Nanobody design against a Planctomycetia SCP domain-containing protein

Target, the SCP domain-containing protein from Planctomycetia: MQSSGVQHTSYHSGSYSPVVQATTSSHSSGGIRNVLGMLNSQRARQGVRQLTFDPSLQAVAQRRAQKMASMGLKNHPPGSFSPGRYEGVGWSSSYAPRGVSACYTSDPNMRYAGAAMATGRDGVYFAVVYR

Starting nanobody, numbered sequentially along the chain: QVQLQESGGGLVQPGGSLRLSCAASGDIDSIFAVGWYRQSPGKQRELVATITNQGYTKHVYSVKGRFTISRENAKNAWYLQMNSLKPEDTGVYYCHAVDDFFERSWGQGTQVTVSS

Predicted structure:
């Protein structure tokens, strides 16, 4: 049975956070299904063109964000983000962030993207992969 | 969308305890994170604690060690256990949910008053 969510729960920056690790395989991988939507709302408020979803870039962004969260790494993880040509990464201490925190989020020359976030012990990690 | 309803507030003496409950209905499976916020008179709503659908939690410094956020997996409910209450904890406590599309929902709030 996929349980899970069961557990418990908590974190950060030096705090004790007993965490019940939920059954979260699919939720961990894609905990937020519309990070690109959040980014596009942010871009719209800044007058910047909308990014077009690309499934290959999305898959890469998901893996990149998950790697960052597992390592606690607030910078670009090692390894390729092909077929993306550019990557922006970031981190937020909030589990309910109000926007995507990453490089290139306002760059008007970007056309296609995937965007993901993954939860870590100290907040959420963002990866946006563009081409 | 989800609908949220808080309960469990009340009047309590300093040092006492309360347990707030947040009941959710609607598209519960889409909830990514639940938080408790509080609002003292004349102030803005402030975060108190959050818990994700993966079970990670955070508590703000002023309540760390005294308050614990949790979720009841057999029910569509989240809790804030509040121990060692102080007068400065007085306020309206709101449950807040964010879903997988970053849509946010708020409950109506429950009053907590800590006074001798």
């Amino acid at each position: 049975m996929q349980s899970s969510g069961v557990q418990h729960t908590s974190y950060h920056s030096g705090s004790y956070s007993p965490v019940v690790q939920a059954t979260t395989s699919s939720h961990s991988s894609g905990g937020i299904r519309n990070v690109l939507g959040m980014l596009n709302s942010q871009r719209a408020r800044q007058g910047v063109r909308q990014l077009t979803f690309d499934p290959s870039l999305q898959a890469v962004a998901q893996r990149r964000a998950q790697k960052m969260a597992s390592m606690g790494l607030k910078n670009h993880p090692p390894g390729s983000f092909s077929p993306g040509r550019y990557e922006g990464v970031g981190w937020s201490s909030s589990y309910a962030p109000r926007g995507v925190s990453a490089c290139y989020t306002s760059d008007p020359n970007m056309r296609y993207a995937g965007a993901a976030m993954a939860t870590g012990r100290d907040g959420v990690y963002f990866a946006v992969v563009y081409r | 969308q989800v609908q949220l309803q808080e309960s469990g507030g009340g009047l309590v003496q300093p040092g006492g305890s309360l347990r707030l409950s947040c009941a959710a209905s609607g598209d519960i499976d889409s909830i990514f994170a639940v938080g408790w916020y509080r609002q003292s008179p004349g102030k803005q709503r402030e975060l108190v604690a959050t818990i994700t659908n993966q079970g990670y939690t955070k508590h703000v410094y002023s309540v760390k060690g005294r308050f614990t956020i949790s979720r009841e997996n057999a029910k569509n409910a989240w809790y804030l256990q509040m121990n060692s209450l102080k007068p400065e904890d007085t306020g309206v406590y709101y449950c807040h949910a964010v879903d997988d599309f970053f849509e946010r929902s708020w409950g109506q709030g429950t009053q907590v008053t800590v006074s001798s």

No affinity was measured for these designs; every structure and binding outcome here is a prediction.

The first mutant combined Y56->D in CDR2 with D100->Y in CDR3 and was expected to be a much weaker binder than the starting design. Y56 had packed against target Y95, T119, G120 and R121, while D100 had formed a salt bridge with target R33. The mutant had no reliable pose; losing the ring, the charge pair or both could explain that.

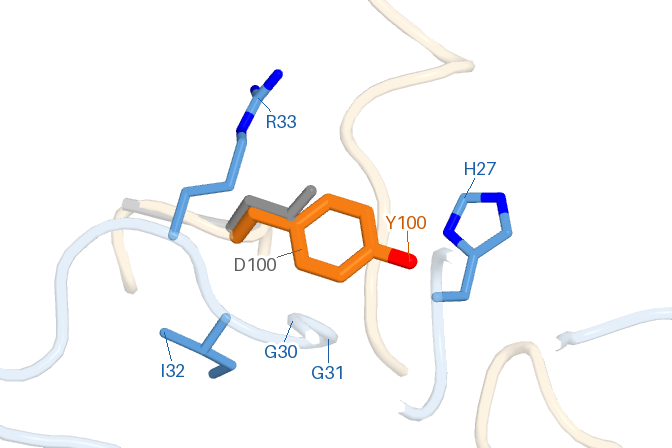
D100->Y overlaid on the earlier pose near target I32 and R33, with the old side chain gray, the new one orange and target residues blue. Only one of the repeated predictions is pictured each time, with dashes for its possible hydrogen bonds; only those that persist from model to model count as bonds in the text.

The CDR1 swaps A33->V and V34->I were computed to be unfavorable. Binder A33 had only grazed target Y95, and V34 had made no steady contact. The larger side chains may have crowded the loop, but the complex was too uncertain to tell.

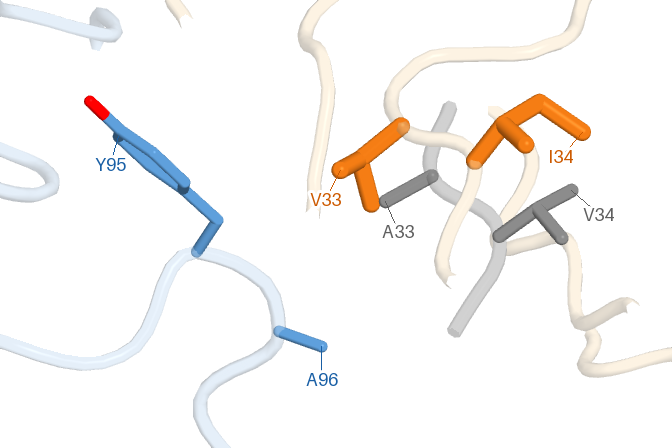
A33->V and V34->I near target Y95 and A96.

Y56->M with H59->G, both in CDR2, was predicted to be severely damaging, and no dependable pose emerged. Flexible methionine may have been a poor substitute for a flat ring against target Y95. Binder H59 had no steady contact, though glycine could have loosened the backbone.

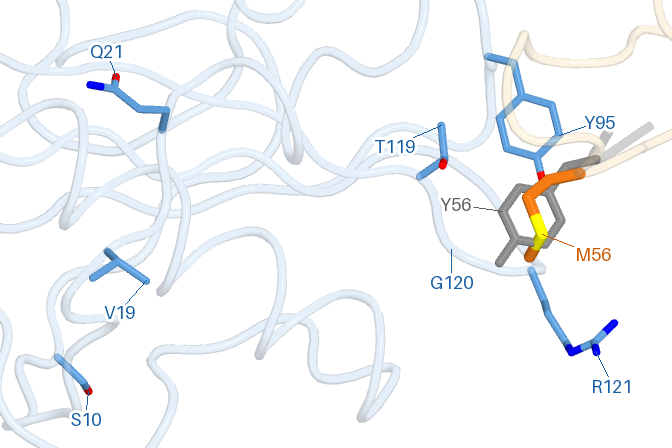
Y56->M near target Y95, T119, G120 and R121.

Pairing N53->S and Y56->S in CDR2 gave what was expected to be a far weaker binder. Its placement was unresolved. Binder N53 had no lasting contact to lose, whereas serine at 56 was probably too small to cover the tyrosine's patch.

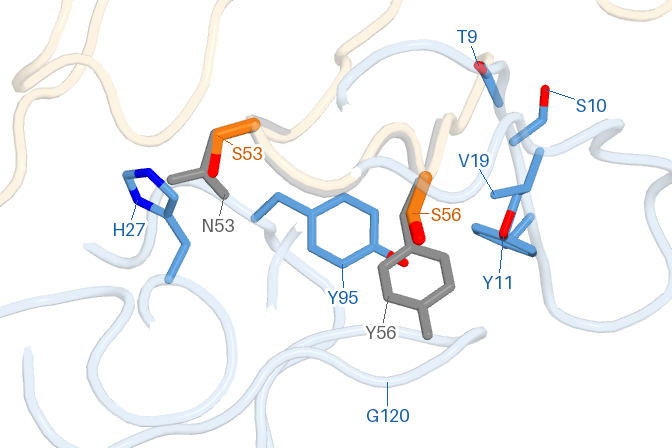
Y56->S and N53->S overlaid on the earlier pose near target V19, H27, Y95 and G120.

N53->L with Y56->F was computed to be unfavorable, though less so than the earlier mutants at 56. Keeping a ring may have softened the loss. With no reliable pose, the missing hydroxyl could not be separated from the added hydrophobic leucine.

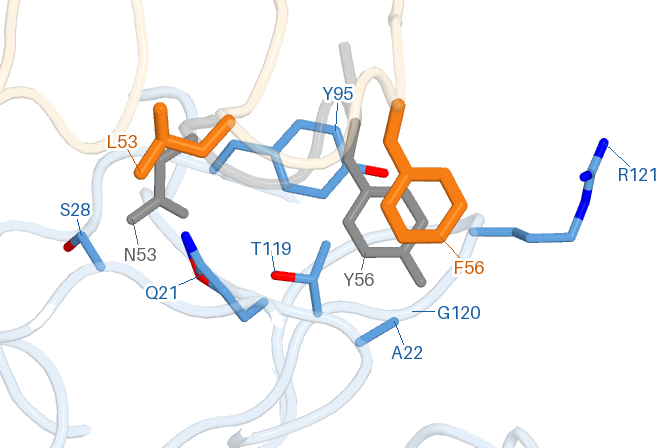
Y56->F and N53->L near target Y95, T119, G120 and R121.

In CDR3, F101->S with F102->W was predicted to be highly advantageous, and this mutant became the current lead. F102 had packed on target I32, V35, M38 and M117. In a shifted pose, tryptophan kept I32 and M38 and reached P97, R98, G99, V100 and F126, suggesting that the larger ring filled this mostly hydrophobic site better. Binder S101 gave up the phenylalanine's packing on target N34 and only brushed I32, while binder D100 lost its backbone hydrogen bond to N34.

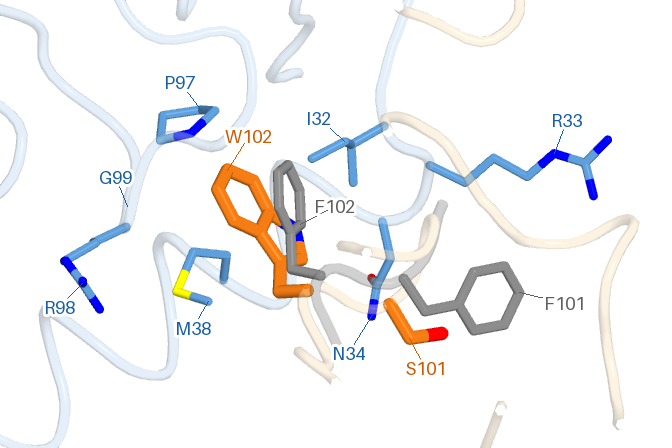
F102->W and F101->S near target I32, N34, M38 and P97 to G99.

F32->Y in CDR1 and S101->N in CDR3 were together expected to make a much stronger binder, and both were carried into the current lead. Y32 kept the ring's packing on target G31, I32 and M117, traded V124 for T119, and hydrogen-bonded to T119. N101 gained a hydrogen bond to target N34, and the shifted pose brought binder Q54 against T119. Both swaps supplied a polar partner, so either could have contributed.

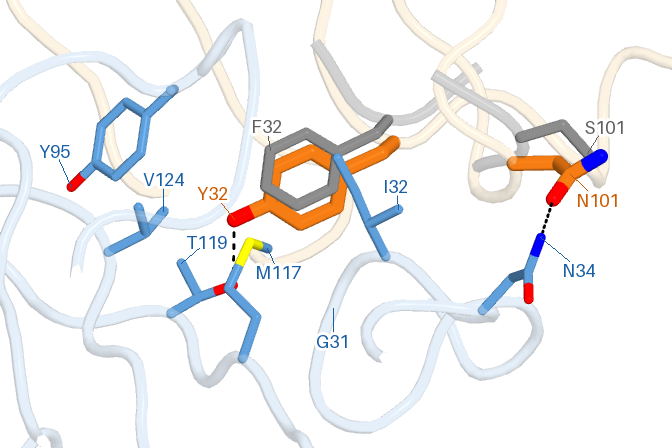
F32->Y and S101->N near target G31, I32, N34, M117 and T119.

Y32->K with W102->L was computed to be strongly unfavorable against the new lead, leaving no credible pose. The lead's W102 had both packed broadly and hydrogen-bonded to the backbone of target R33 and N34. Leucine offered less surface and no side-chain donor, while lysine put a charge where a ring had met target I32 and M117.

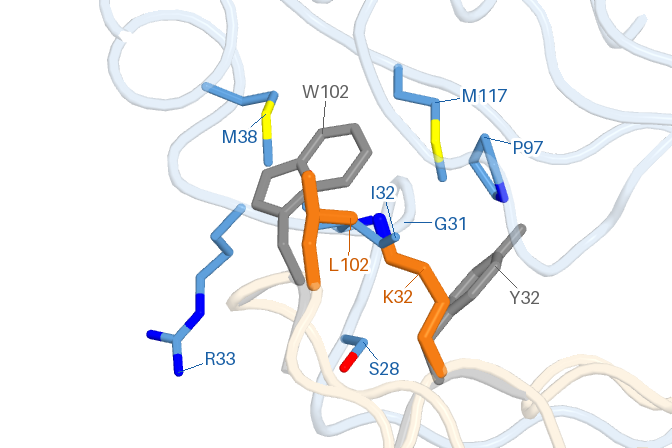
W102->L and Y32->K overlaid on the earlier pose near target I32, R33, M38 and M117.

The CDR2 pair Y56->I and K58->R was predicted to be very damaging, again without a settled pose. K58 had packed on target Y95 and D122 and hydrogen-bonded to the backbone of S93 and D122. Arginine kept the charge but may not have matched that geometry, and branched isoleucine probably imitated the tyrosine poorly.

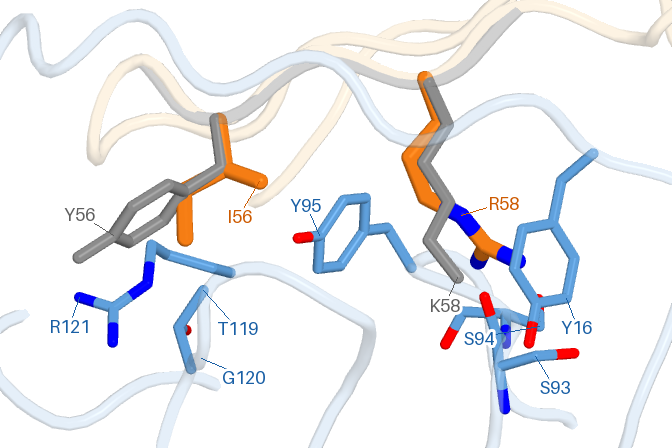
K58->R and Y56->I overlaid on the earlier pose near target S93, Y95, T119 and R121.

Combining D29->N in CDR1 with W102->F was expected to yield a much weaker binder. N29, at a position previously without steady contact, just grazed target H27. Phenylalanine held only target I32 and M38, without the tryptophan's wider packing or hydrogen bonds. The pose moved, parting binder Y32 and T52 from target T119 and binder A33 from Y95, which suggested that the larger ring had helped seat the other loops.

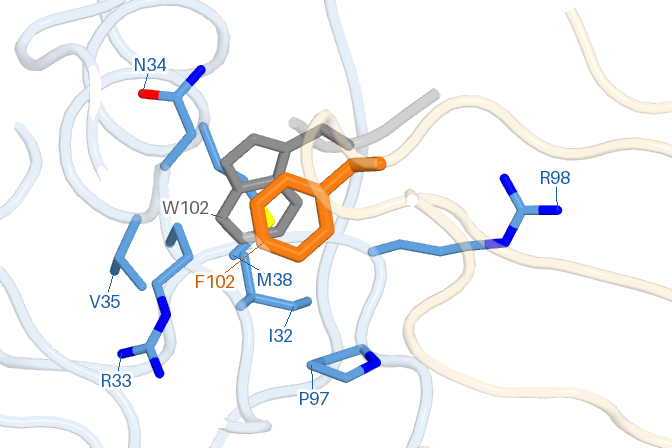
W102->F near target I32, R33, N34, M38 and P97.

N53->S with K58->H was computed to be highly unfavorable. S53 made glancing contacts with target H27, G30 and G31. Histidine still packed on target Y95 but lost the lysine's backbone hydrogen bonds, perhaps for lack of reach. As the pose shifted, binder Y32, A33 and T52 again lost their packing on target T119 or Y95.

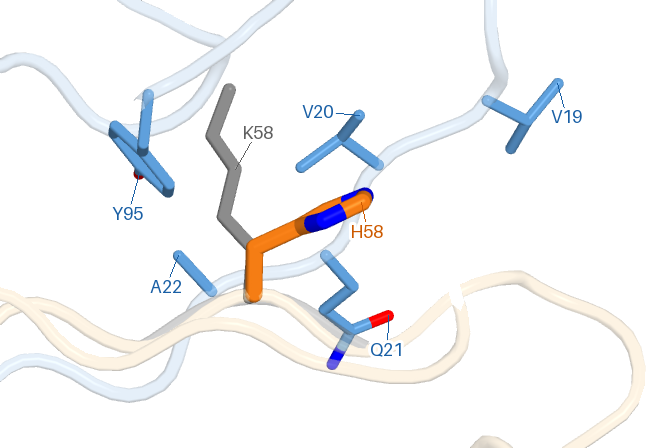
K58->H near target V19, Q21 and Y95, with the old binder overlaid on the new pose.

For Y56->H and T57->S in CDR2, the prediction was a far weaker binder. The smaller ring retained target Y95 and T119 but no longer covered G120 and R121. Binder position 57 merely exchanged light contact with target V19 and Q21 for light contact with Y95. The pose moved, with the same losses at binder Y32, A33 and T52.

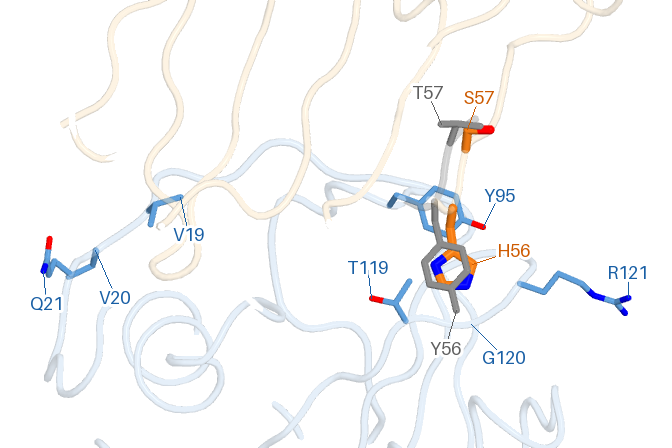
Y56->H and T57->S near target V19, Q21, Y95, T119, G120 and R121.

Y32->R in CDR1 with Q54->I in CDR2 was predicted to be damaging. Both old side chains had hydrogen-bonded to target T119, and neither replacement did: isoleucine only packed there, and arginine skimmed target S28, Y95, A96 and M117. In the altered pose, binder D100 lost its salt bridge and backbone bond to target R33, and W102 left I32. New packing by D100 on target G30 and W102 on M117 apparently did not compensate.

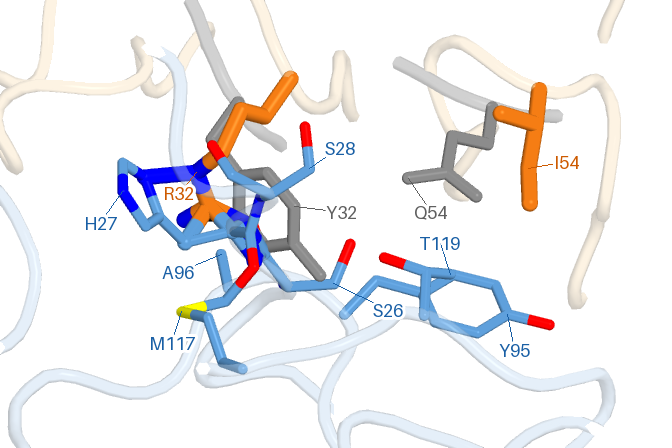
Y32->R and Q54->I near target S28, Y95, A96, M117 and T119.

The CDR1 swaps D29->L and S30->R were predicted to be tolerated, with about the same result as the current lead, which was kept. Neither old residue had a steady contact, and L29 made none, while R30 sat near the like-charged target R33. The pose shifted: binder W102 gained packing on target N34 but lost its bond to the R33 backbone, and Q54 lost its bond to T119. The contacts did not explain why this cost so little.

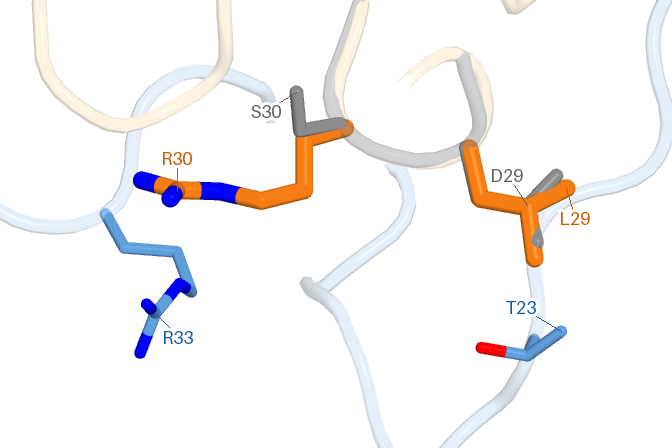
D29->L and S30->R near target T23 and R33, with the old binder overlaid on the new pose.

Y32->I with N53->D was computed to be very unfavorable. Isoleucine packed only on target I32, giving up G31, M117 and T119, and D53 scarcely reached target S25. Binder Q54 also came off T119, and W102 lost its bond to the target R33 backbone. A short aliphatic side chain seemed unable to span the tyrosine's site, although the new charge may also have mattered.

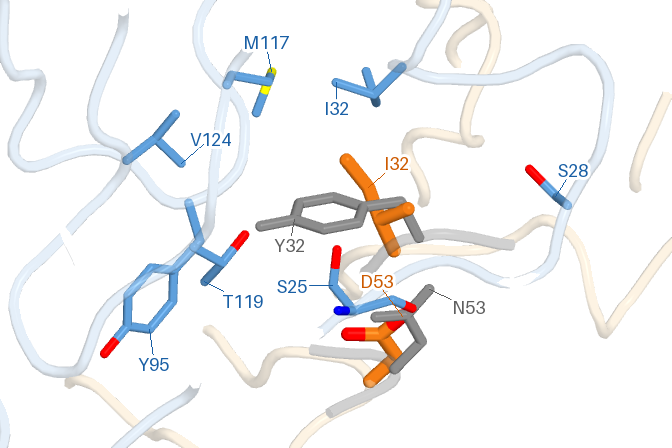
Y32->I and N53->D near target S25, I32, M117 and T119.

K58->V with H59->N in CDR2 was expected to give a much weaker binder, and it could not be placed reliably. Valine had no way to supply the lysine's hydrogen bonds to target S93 and D122. That was a plausible cause, since binder H59 had no steady contact, but the swaps were not tested apart.

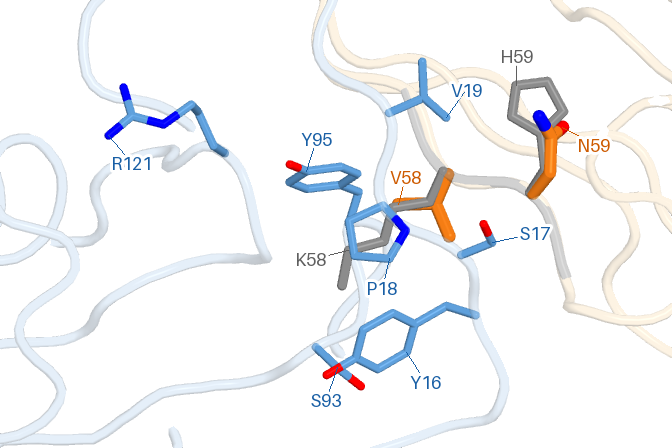
K58->V and H59->N overlaid on the earlier pose near target S93, Y95 and R121.

The best design overall carried F32->Y, F101->N and F102->W. It had a confidently modelled interface and was expected to be a much stronger binder than the start.

Final sequence: QVQLQESGGGLVQPGGSLRLSCAASGDIDSIYAVGWYRQSPGKQRELVATITNQGYTKHVYSVKGRFTISRENAKNAWYLQMNSLKPEDTGVYYCHAVDDNWERSWGQGTQVTVSS

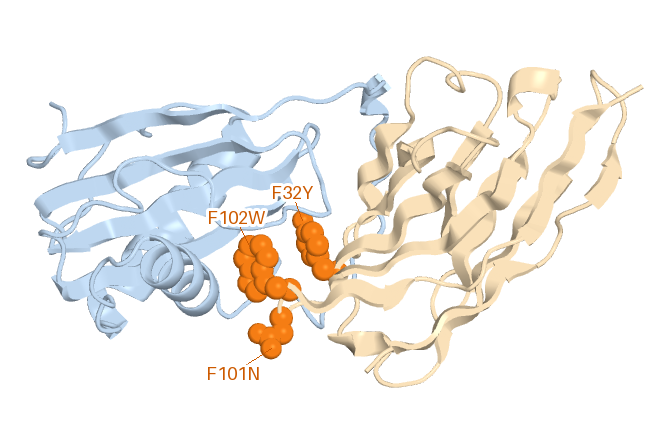
The final complex, with the target pale blue, the binder pale orange and side chains that differ from the start as orange spheres.

The predictions favored aromatic side chains that combined broad packing with well-placed polar groups. Tryptophan at binder 102 covered the target site around I32, M38, P97 and F126 and bonded to the R33 and N34 backbone. Tyrosine at 32 bridged target I32, M117 and T119, and tyrosine at 56 lay across Y95, T119, G120 and R121. Around these, the favored design had lysine at 58 for the target S93 and D122 backbone, glutamine at 54 for T119, aspartate at 100 for R33 and asparagine at 101 for N34. Binder A33, T50 and T52 added packing on target Y95, while V98 and R104 engaged A96.

Because swaps came in pairs, the preference at each position remained an inference. On that basis, the predictions argued against smaller, aliphatic or charged replacements for the three aromatics, against replacing binder K58 even with arginine, and against enlarging binder A33 and V34 together. Only the pair at binder 29 and 30 was changed with little predicted effect.